Designing a minibinder against the protein-arginine-phosphatase YwlE

The target was the protein-arginine-phosphatase YwlE from Bacillota.

Target sequence: MKKILFVCTGNTCRSSMAEGLFKDMLKKAKKENNIEVLSAGIFALPNQPASEQAIIVMRDENIDISKHRSKQLTSEMINDVDYIFAMTRGHKQAILQVDPSSDKKIFTLKEYIGESGDIADPYGQSVNVYKESLNEIKNALQKVLEKLDI

Starting binder sequence: SVDAIIDRIFEDKPERAALIKERIRELARRNPEKYRELSRRIRLMPGTSPREAQPLFERHMKHLGLL

Co-folded model of the target and the binder:
């Protein structure tokens, strides 16, 4: 079984949406039983729900993340997974700081699909800004699914 | 350093940065293990925007009983 980890700062916005989106994509592709999808934050309070705006925009995609609970990134998590997708280059650098030896399995989401830039941070902004981040993540994840040999 | 990261994150709120640094120093004296955990996590934050980091810092400090 492959394990995939999405990482942002607090694990209540971007990485929680990425986890939900990718789980839904795998379910629709009938690959969910071979792939475990996880998310964490580099500076997270544990057991926090996803932001209200994230829950709202994911519900519009018919995906329920209301049961999401945040997790703090640990060295054990980094070591245990096969792929790590960071939302930004800053997140990627933080992961490498925790475990420099894991560089071959750590990518930003954009980097993995051959694009430049980072996934924009919607925190503290309107539902529309969250929707823009969701769409950017969704488009990237569609390409990740095609590229992964799973 | 931890102090430098906090100063960057709260550069628009220097009085708040000073309070947070003071409370983290109190934590270091009172509970060195929790201080080491917190400082390790803070050192991961240099690439995080102040807008995203400030409320997370506030919640962490409140969770620890420091604010």
């Amino acid at each position: 079984m492959k394990k995939i980890l999405f990482v942002c700062t607090g694990n209540t916005c971007r990485s929680s949406m990425a986890e939900g989106l990718f789980k839904d994509m795998l379910k629709k592709a009938k690959k969910e039983n071979n792939i475990e999808v996880l998310s964490a934050g580099i500076f997270a309070l544990p057991n926090q729900p996803a932001s209200e705006q994230a829950i709202i925009v994911m519900r519009d995609e018919n995906i329920d993340i209301s049961k999401h609970r945040s997790k703090q990134l640990t060295s054990e998590m980094i070591n245990d997974v096969d792929y790590i997708f960071a939302m930004t280059r800053g997140h990627k650098q933080a992961i490498l700081q925790v475990d420099p030896s894991s560089d071959k399995k750590i990518f930003t989401l954009k980097e993995y699909i051959g694009e430049s830039g980072d996934i924009a941070d919607p925190y503290g902004q309107s539902v529309n800004v969250y929707k823009e981040s969701l769409n950017e993540i969704k488009n990237a994840l569609q390409k990740v699914l095609e590229k992964l040999d799973i | 350093s931890v102090d430098a990261i906090i100063d960057r994150i709260f550069e628009d709120k220097p009085e708040r940065a000073a309070l947070i640094k003071e409370r983290i120093r109190e934590l270091a004296r009172r509970n060195p293990e929790k201080y080491r955990e917190l400082s390790r996590r803070i050192r991961l934050m240099p690439g995080t925007s102040p807008r995203e980091a400030q409320p997370l810092f506030e919640r962490h400090m409140k969770h620890l009983g420091l604010l």

All structures and changes in binding described here came from computation, and none was measured.

The first design, L38M+P55L, ranked worse than the starting binder in the prediction. Binder Leu38, in helix 3, had rested against target Phe43, and Pro55, in helix 4, against target Tyr123. The mutant could not be placed on the target with confidence, so what became of these contacts was unclear, and the starting sequence was kept.

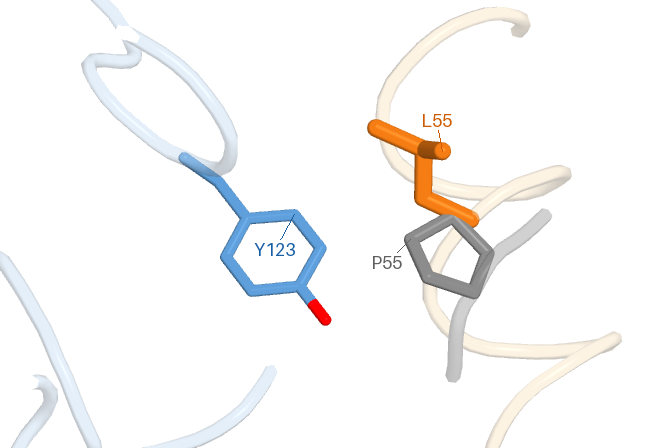
P55L beside target Tyr123, with the old side chain in gray, the new one in orange and the target in blue. These views use one predicted model apiece and draw its polar contacts as dashes; only those that persist from model to model count as bonds in the text.

With M45L, predicted binding was greatly improved. In helix 3, Met45 had reached target Thr9 and Phe43, whereas leucine touched only Phe43, and binder Leu56 lost its own contact with that ring. The contacts therefore did not explain the gain, although a less flexible hydrophobic side chain may have been easier to hold in place. This became the best design so far.

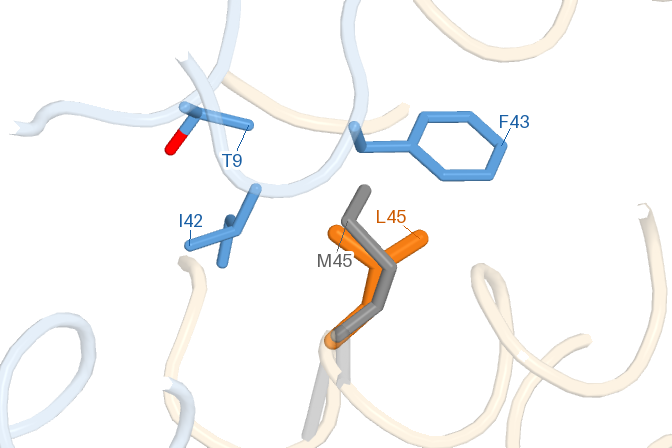
M45L with target Thr9, Ile42 and Phe43.

L44M+L56S scored far below that design in predicted binding and was dropped. Binder Leu44 had sat among target Ile42, Ala94, Gln97 and Val98; methionine kept all but Gln97, and the hydrogen bond from the backbone of binder Arg43 to Gln97 also disappeared. In helix 4, the small, polar Ser56 touched target Phe43 but gave up leucine's contacts with Thr9 and Gly10. Either mutation could have loosened the fit.

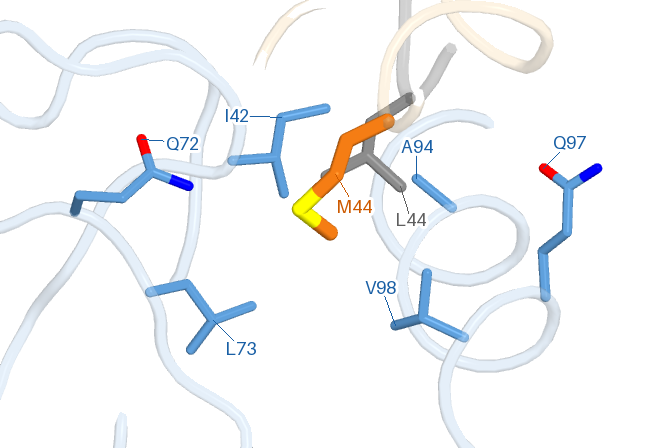
L44M among target Ile42, Ala94, Gln97 and Val98.

R41L+L45N+L56V+R59P was predicted to be strongly deleterious, and no reliable complex emerged. Binder Arg41 had lain along target Phe43 and Gln72 and hydrogen-bonded to the backbone of Ala44, which a leucine side chain cannot do. Asn45 made a hydrophobic contact polar, Val56 shortened the residue facing target Thr9 and Gly10, and proline at the peripheral position 59 risked breaking helix 4. These liabilities could not be separated, and none of the mutations was kept.

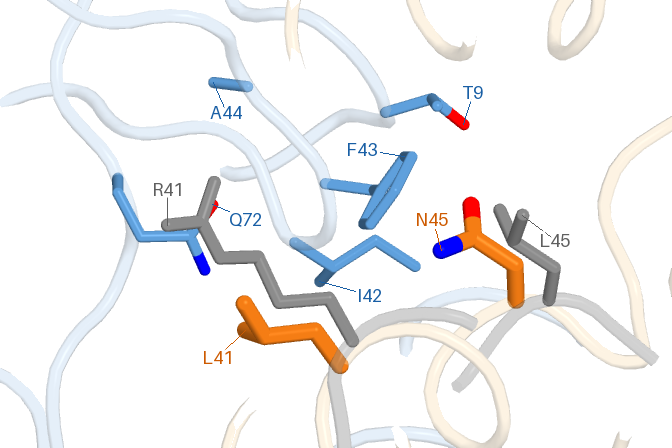
R41L and L45N near target Phe43, Ala44 and Gln72.

G47S came out behind in the prediction and was set aside. Gly47, in the binder loop between helices 3 and 4, only grazed target Gly90, and serine did the same, so the contacts offered no explanation.

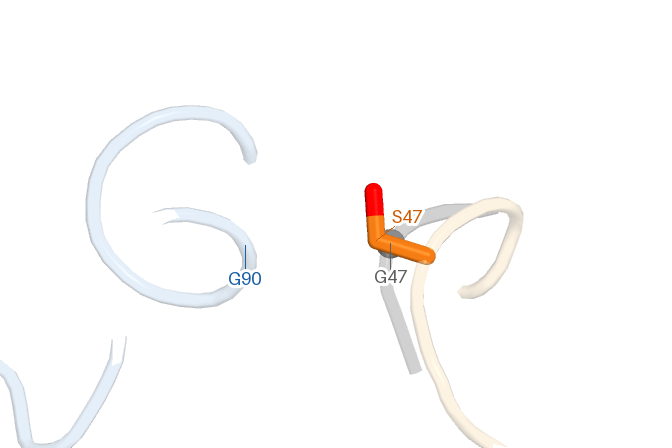
G47S next to target Gly90.

R41K+F57V ranked better in predicted binding and became the best design so far. Lys41, also long and positively charged, preserved arginine's contacts with target Phe43 and Gln72 and its hydrogen bond to the Ala44 backbone. Val57 in helix 4 still met Phe43, and neighboring Leu56 regained its contact with the ring. A smaller residue at 57 may have let the helix settle more closely, but neither mutation was tested alone.

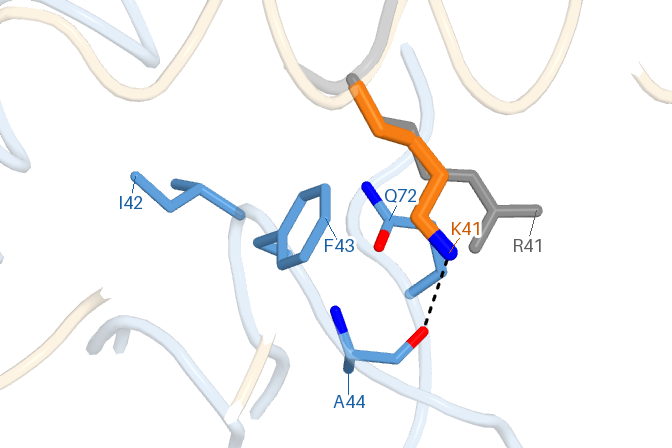
R41K with target Phe43, Ala44 and Gln72.

For K41T+H63Y, predicted binding was sharply reduced. Thr41 still touched target Phe43 and Gln72 but lost the hydrogen bond to Ala44, presumably because it was too short. Tyr63, near the end of helix 4, kept histidine's contact with target Leu45 and added Pro46. Elsewhere, binder Leu44 gained target Ile42, but both it and Arg43 lost Gln97, and binder Glu52 lost a hydrogen bond to target His91. This suggested that the whole binder had shifted, and the pair was discarded.

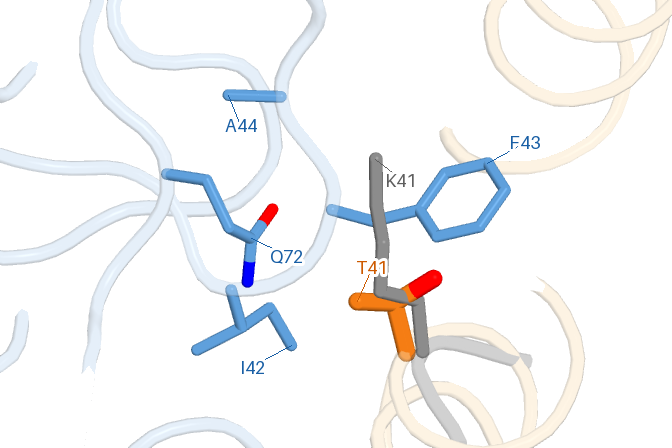
K41T with target Phe43, Ala44 and Gln72.

R43E+L44Y+R51E+E52H scored below the best design so far in the prediction and was not kept. Binder Glu43 lacked the backbone hydrogen bond to target Gln97, and the bulkier Tyr44 left Ala94 and Gln97 for Ile42, Leu73 and Ile95 while retaining Val98. In helix 4, Arg51 had only skimmed the target, and glutamate made no lasting contact. Glu52 had formed a salt bridge with target Arg14 and hydrogen bonds to Thr9 and His91, despite lying near the like-charged Asp121. Histidine gave up those bonds and hydrogen-bonded to Asp121 instead. This exchange, along with a new bond from binder Thr48 to target Thr9, apparently did not offset the losses.

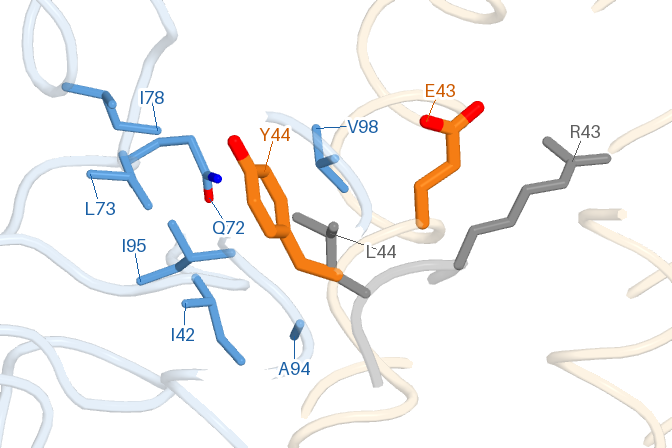
L44Y and R43E near target Ile42, Leu73, Ile95 and Val98.

L38M+I42A+R43K+L44A, all in helix 3, was predicted to be highly deleterious and was also dropped. Binder Met38 and Ala42 hardly reached target Phe43, which leucine and isoleucine had both covered. Lys43 lost the link to target Gln97, and Ala44 touched only target Ile42, leaving Ala94, Gln97 and Val98 behind. Stripping hydrophobic contact from both patches at once was the likely cause.

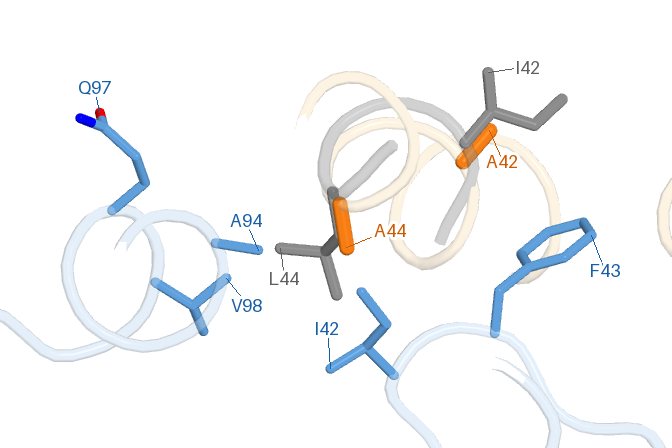
L44A and I42A with target Ile42, Phe43, Ala94, Gln97 and Val98.

F10Y+T48I+L56R+R59H came out ahead in the prediction. In the binder loop, Thr48 had only brushed the target, while the larger, nonpolar isoleucine settled against target Ile42, Gly90 and His91. Arg56 kept leucine's contacts with target Thr9 and Phe43, exchanged Gly10 for Tyr123, and formed a salt bridge with Asp121, though it also approached the positive Arg14. His59 lay against target Leu45 as arginine had, and position 10 in helix 1 had no sustained target contact before or after. The new contacts at 48 and 56 were plausible sources of the gain, without either being isolated. All four mutations were carried forward in the best design so far.

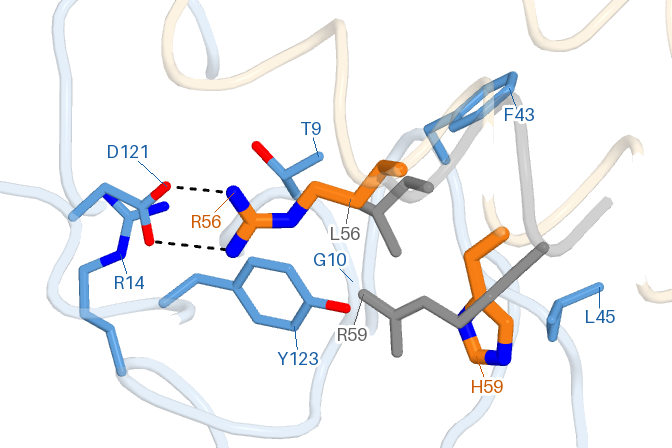
L56R and R59H with target Thr9, Arg14, Phe43, Leu45, Asp121 and Tyr123.

R56H left predicted binding essentially unchanged, and arginine was retained. Histidine kept the contacts with target Thr9, Phe43 and Tyr123 while losing both the salt bridge to Asp121 and the unfavorable approach to Arg14. The two charge effects may have roughly cancelled, or filling this space may have mattered more than charge.

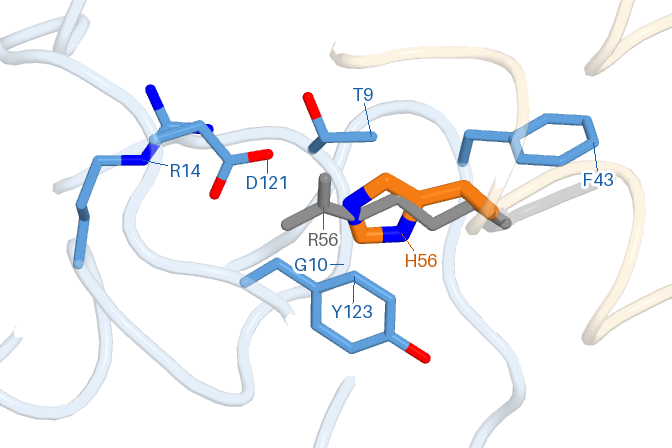
R56H among target Thr9, Arg14, Phe43, Asp121 and Tyr123.

R43Q+L44F ranked worse in the prediction and was not adopted. Binder Gln43 lost the backbone hydrogen bond to target Gln97. Phe44 kept target Ile42 and Val98 but left Ala94 and Gln97 for Leu73, much as tyrosine had. Since a backbone bond depends mainly on where the chain lies, an aromatic ring at 44 may have displaced this end of helix 3, though position 43 had changed in both designs too.

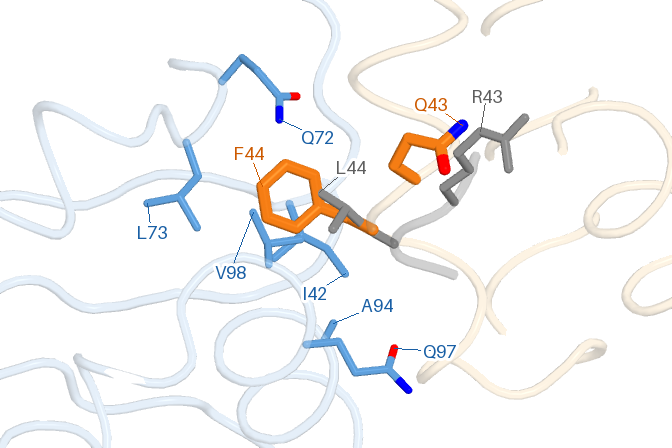
L44F and R43Q near target Ile42, Leu73, Gln97 and Val98.

Predicted binding fell steeply with L44Y+L45V+I48N+E52D, which yielded no trustworthy binding mode and was discarded. Besides returning a ring to binder position 44, it shortened the residue at 45 that met target Phe43 and replaced the nonpolar Ile48 with an amide. Asp52 kept the negative charge but may have lacked the reach for target Arg14, Thr9 and His91.

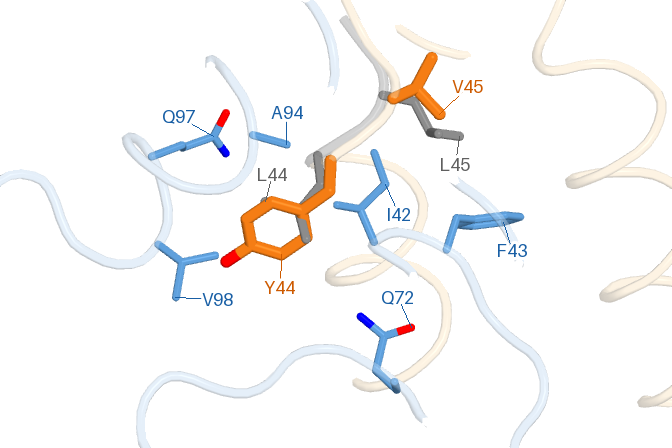
L44Y and L45V, laid onto the earlier design's pose, with target Ile42, Phe43, Ala94 and Val98.

K41N+L44H+R56G+H60W likewise scored far below the best design so far, with a predicted placement too uncertain to interpret. The mutations shortened the binder side chain that had bonded to target Ala44, put a polar ring at the largely hydrophobic Leu44 site, and removed the side chain at 56. They also enlarged His60, which had fitted against target Phe43, Ala44 and Leu45. Any of these might have been responsible, and none was kept.

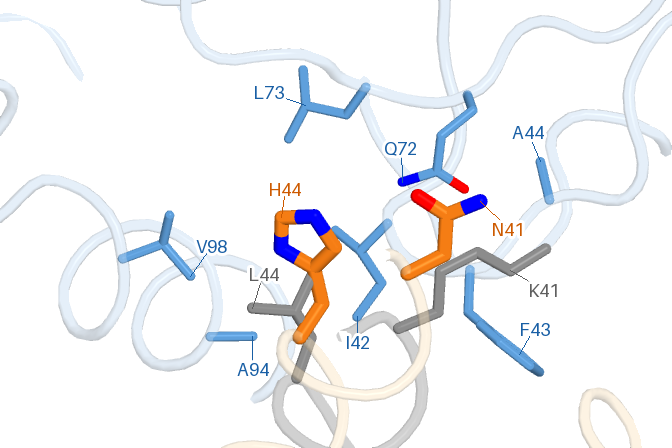
L44H and K41N near target Ile42, Phe43, Ala44, Gln72 and Val98.

I42V was predicted to be neutral. Valine at binder position 42 still contacted target Phe43, unlike the earlier alanine, which had scarcely reached it. A branched hydrophobic side chain seemed sufficient here, and isoleucine stayed.

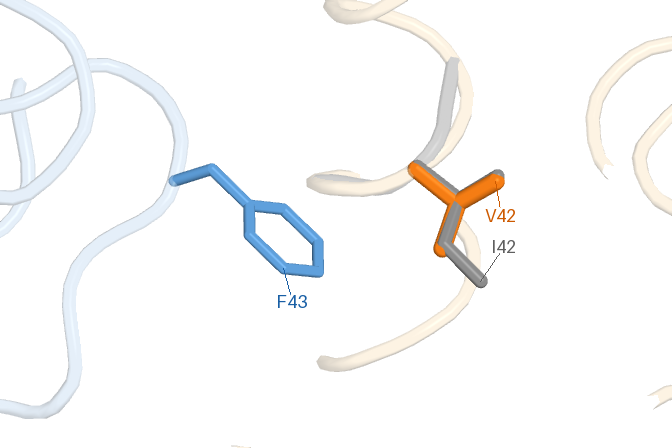
I42V against target Phe43.

L45E+I48R+E52K+V57I came out far behind in the prediction, gave no dependable complex, and was dropped. It put charges at binder positions 45 and 48, where nonpolar side chains had met target Phe43 and Ile42. It also reversed the charge at 52, so the salt bridge with target Arg14 would probably have become a repulsion. The conservative change at 57, beside Phe43, could not be judged in this company.

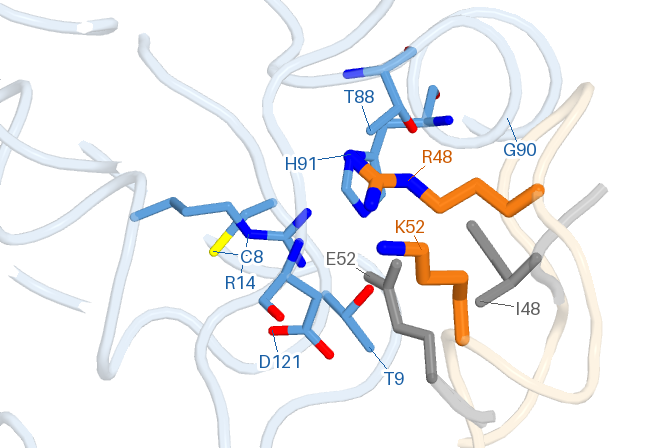
E52K and I48R, laid onto the earlier design's pose, with target Thr9, Arg14, Gly90, His91 and Asp121.

G47S, now in the binder carrying Ile48, ranked about level with the best design so far in the prediction and was not adopted. This time serine lay against target Gly90 and hydrogen-bonded to its backbone, while binder Leu44 lost target Ala94. The gain and loss may have balanced. Together with its earlier result, this suggested that the effect of a loop mutation depended on the surrounding sequence.

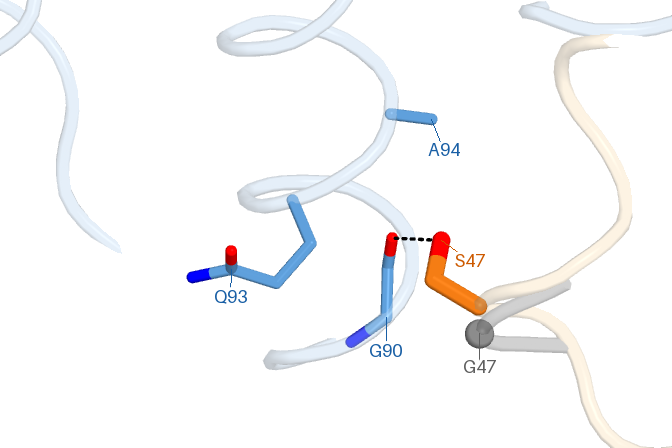
G47S with target Gly90, Gln93 and Ala94.

The best design overall carried F10Y+R41K+M45L+T48I+L56R+F57V+R59H. Its predicted binding was greatly improved over the start, and its interface was modelled with confidence.

Final binder sequence: SVDAIIDRIYEDKPERAALIKERIRELARRNPEKYRELSRKIRLLPGISPREAQPRVEHHMKHLGLL

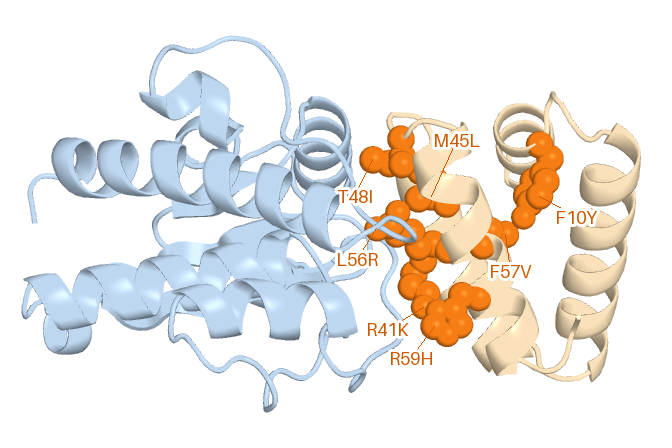
The final complex, with the target in pale blue, the binder in pale orange and the side chains that differ from the start as orange spheres.

The predictions favored a binder that surrounded target Phe43 with aliphatic side chains from helices 3 and 4: leucine at 38 and 45, isoleucine or valine at 42, and valine at 57. Leucine in place of methionine at 45 was the only gain traceable to a single mutation. Binder His60 joined this cluster and, with His59 and His63, covered target Leu45, while Pro55 met target Tyr123. Position 41 appeared to need a long hydrogen-bond donor, lysine or arginine, to reach the backbone of target Ala44.

On the neighboring patch, the predictions favored binder Leu44 against target Ile42, Ala94, Gln97 and Val98, with the Arg43 backbone bonded to Gln97 and Ile48 beside target Gly90 and His91. At the polar site they favored binder Glu52 facing target Arg14, Thr9 and His91, and either arginine or histidine at 56 spanning Thr9, Phe43 and Tyr123.

The changes to avoid were any of the replacements tried at 44, short side chains at 41 or 56, polar or charged residues at 45, charge at 48, and loss of glutamate at 52. These appeared only in combination with other mutations, so each is a caution inferred from the predictions.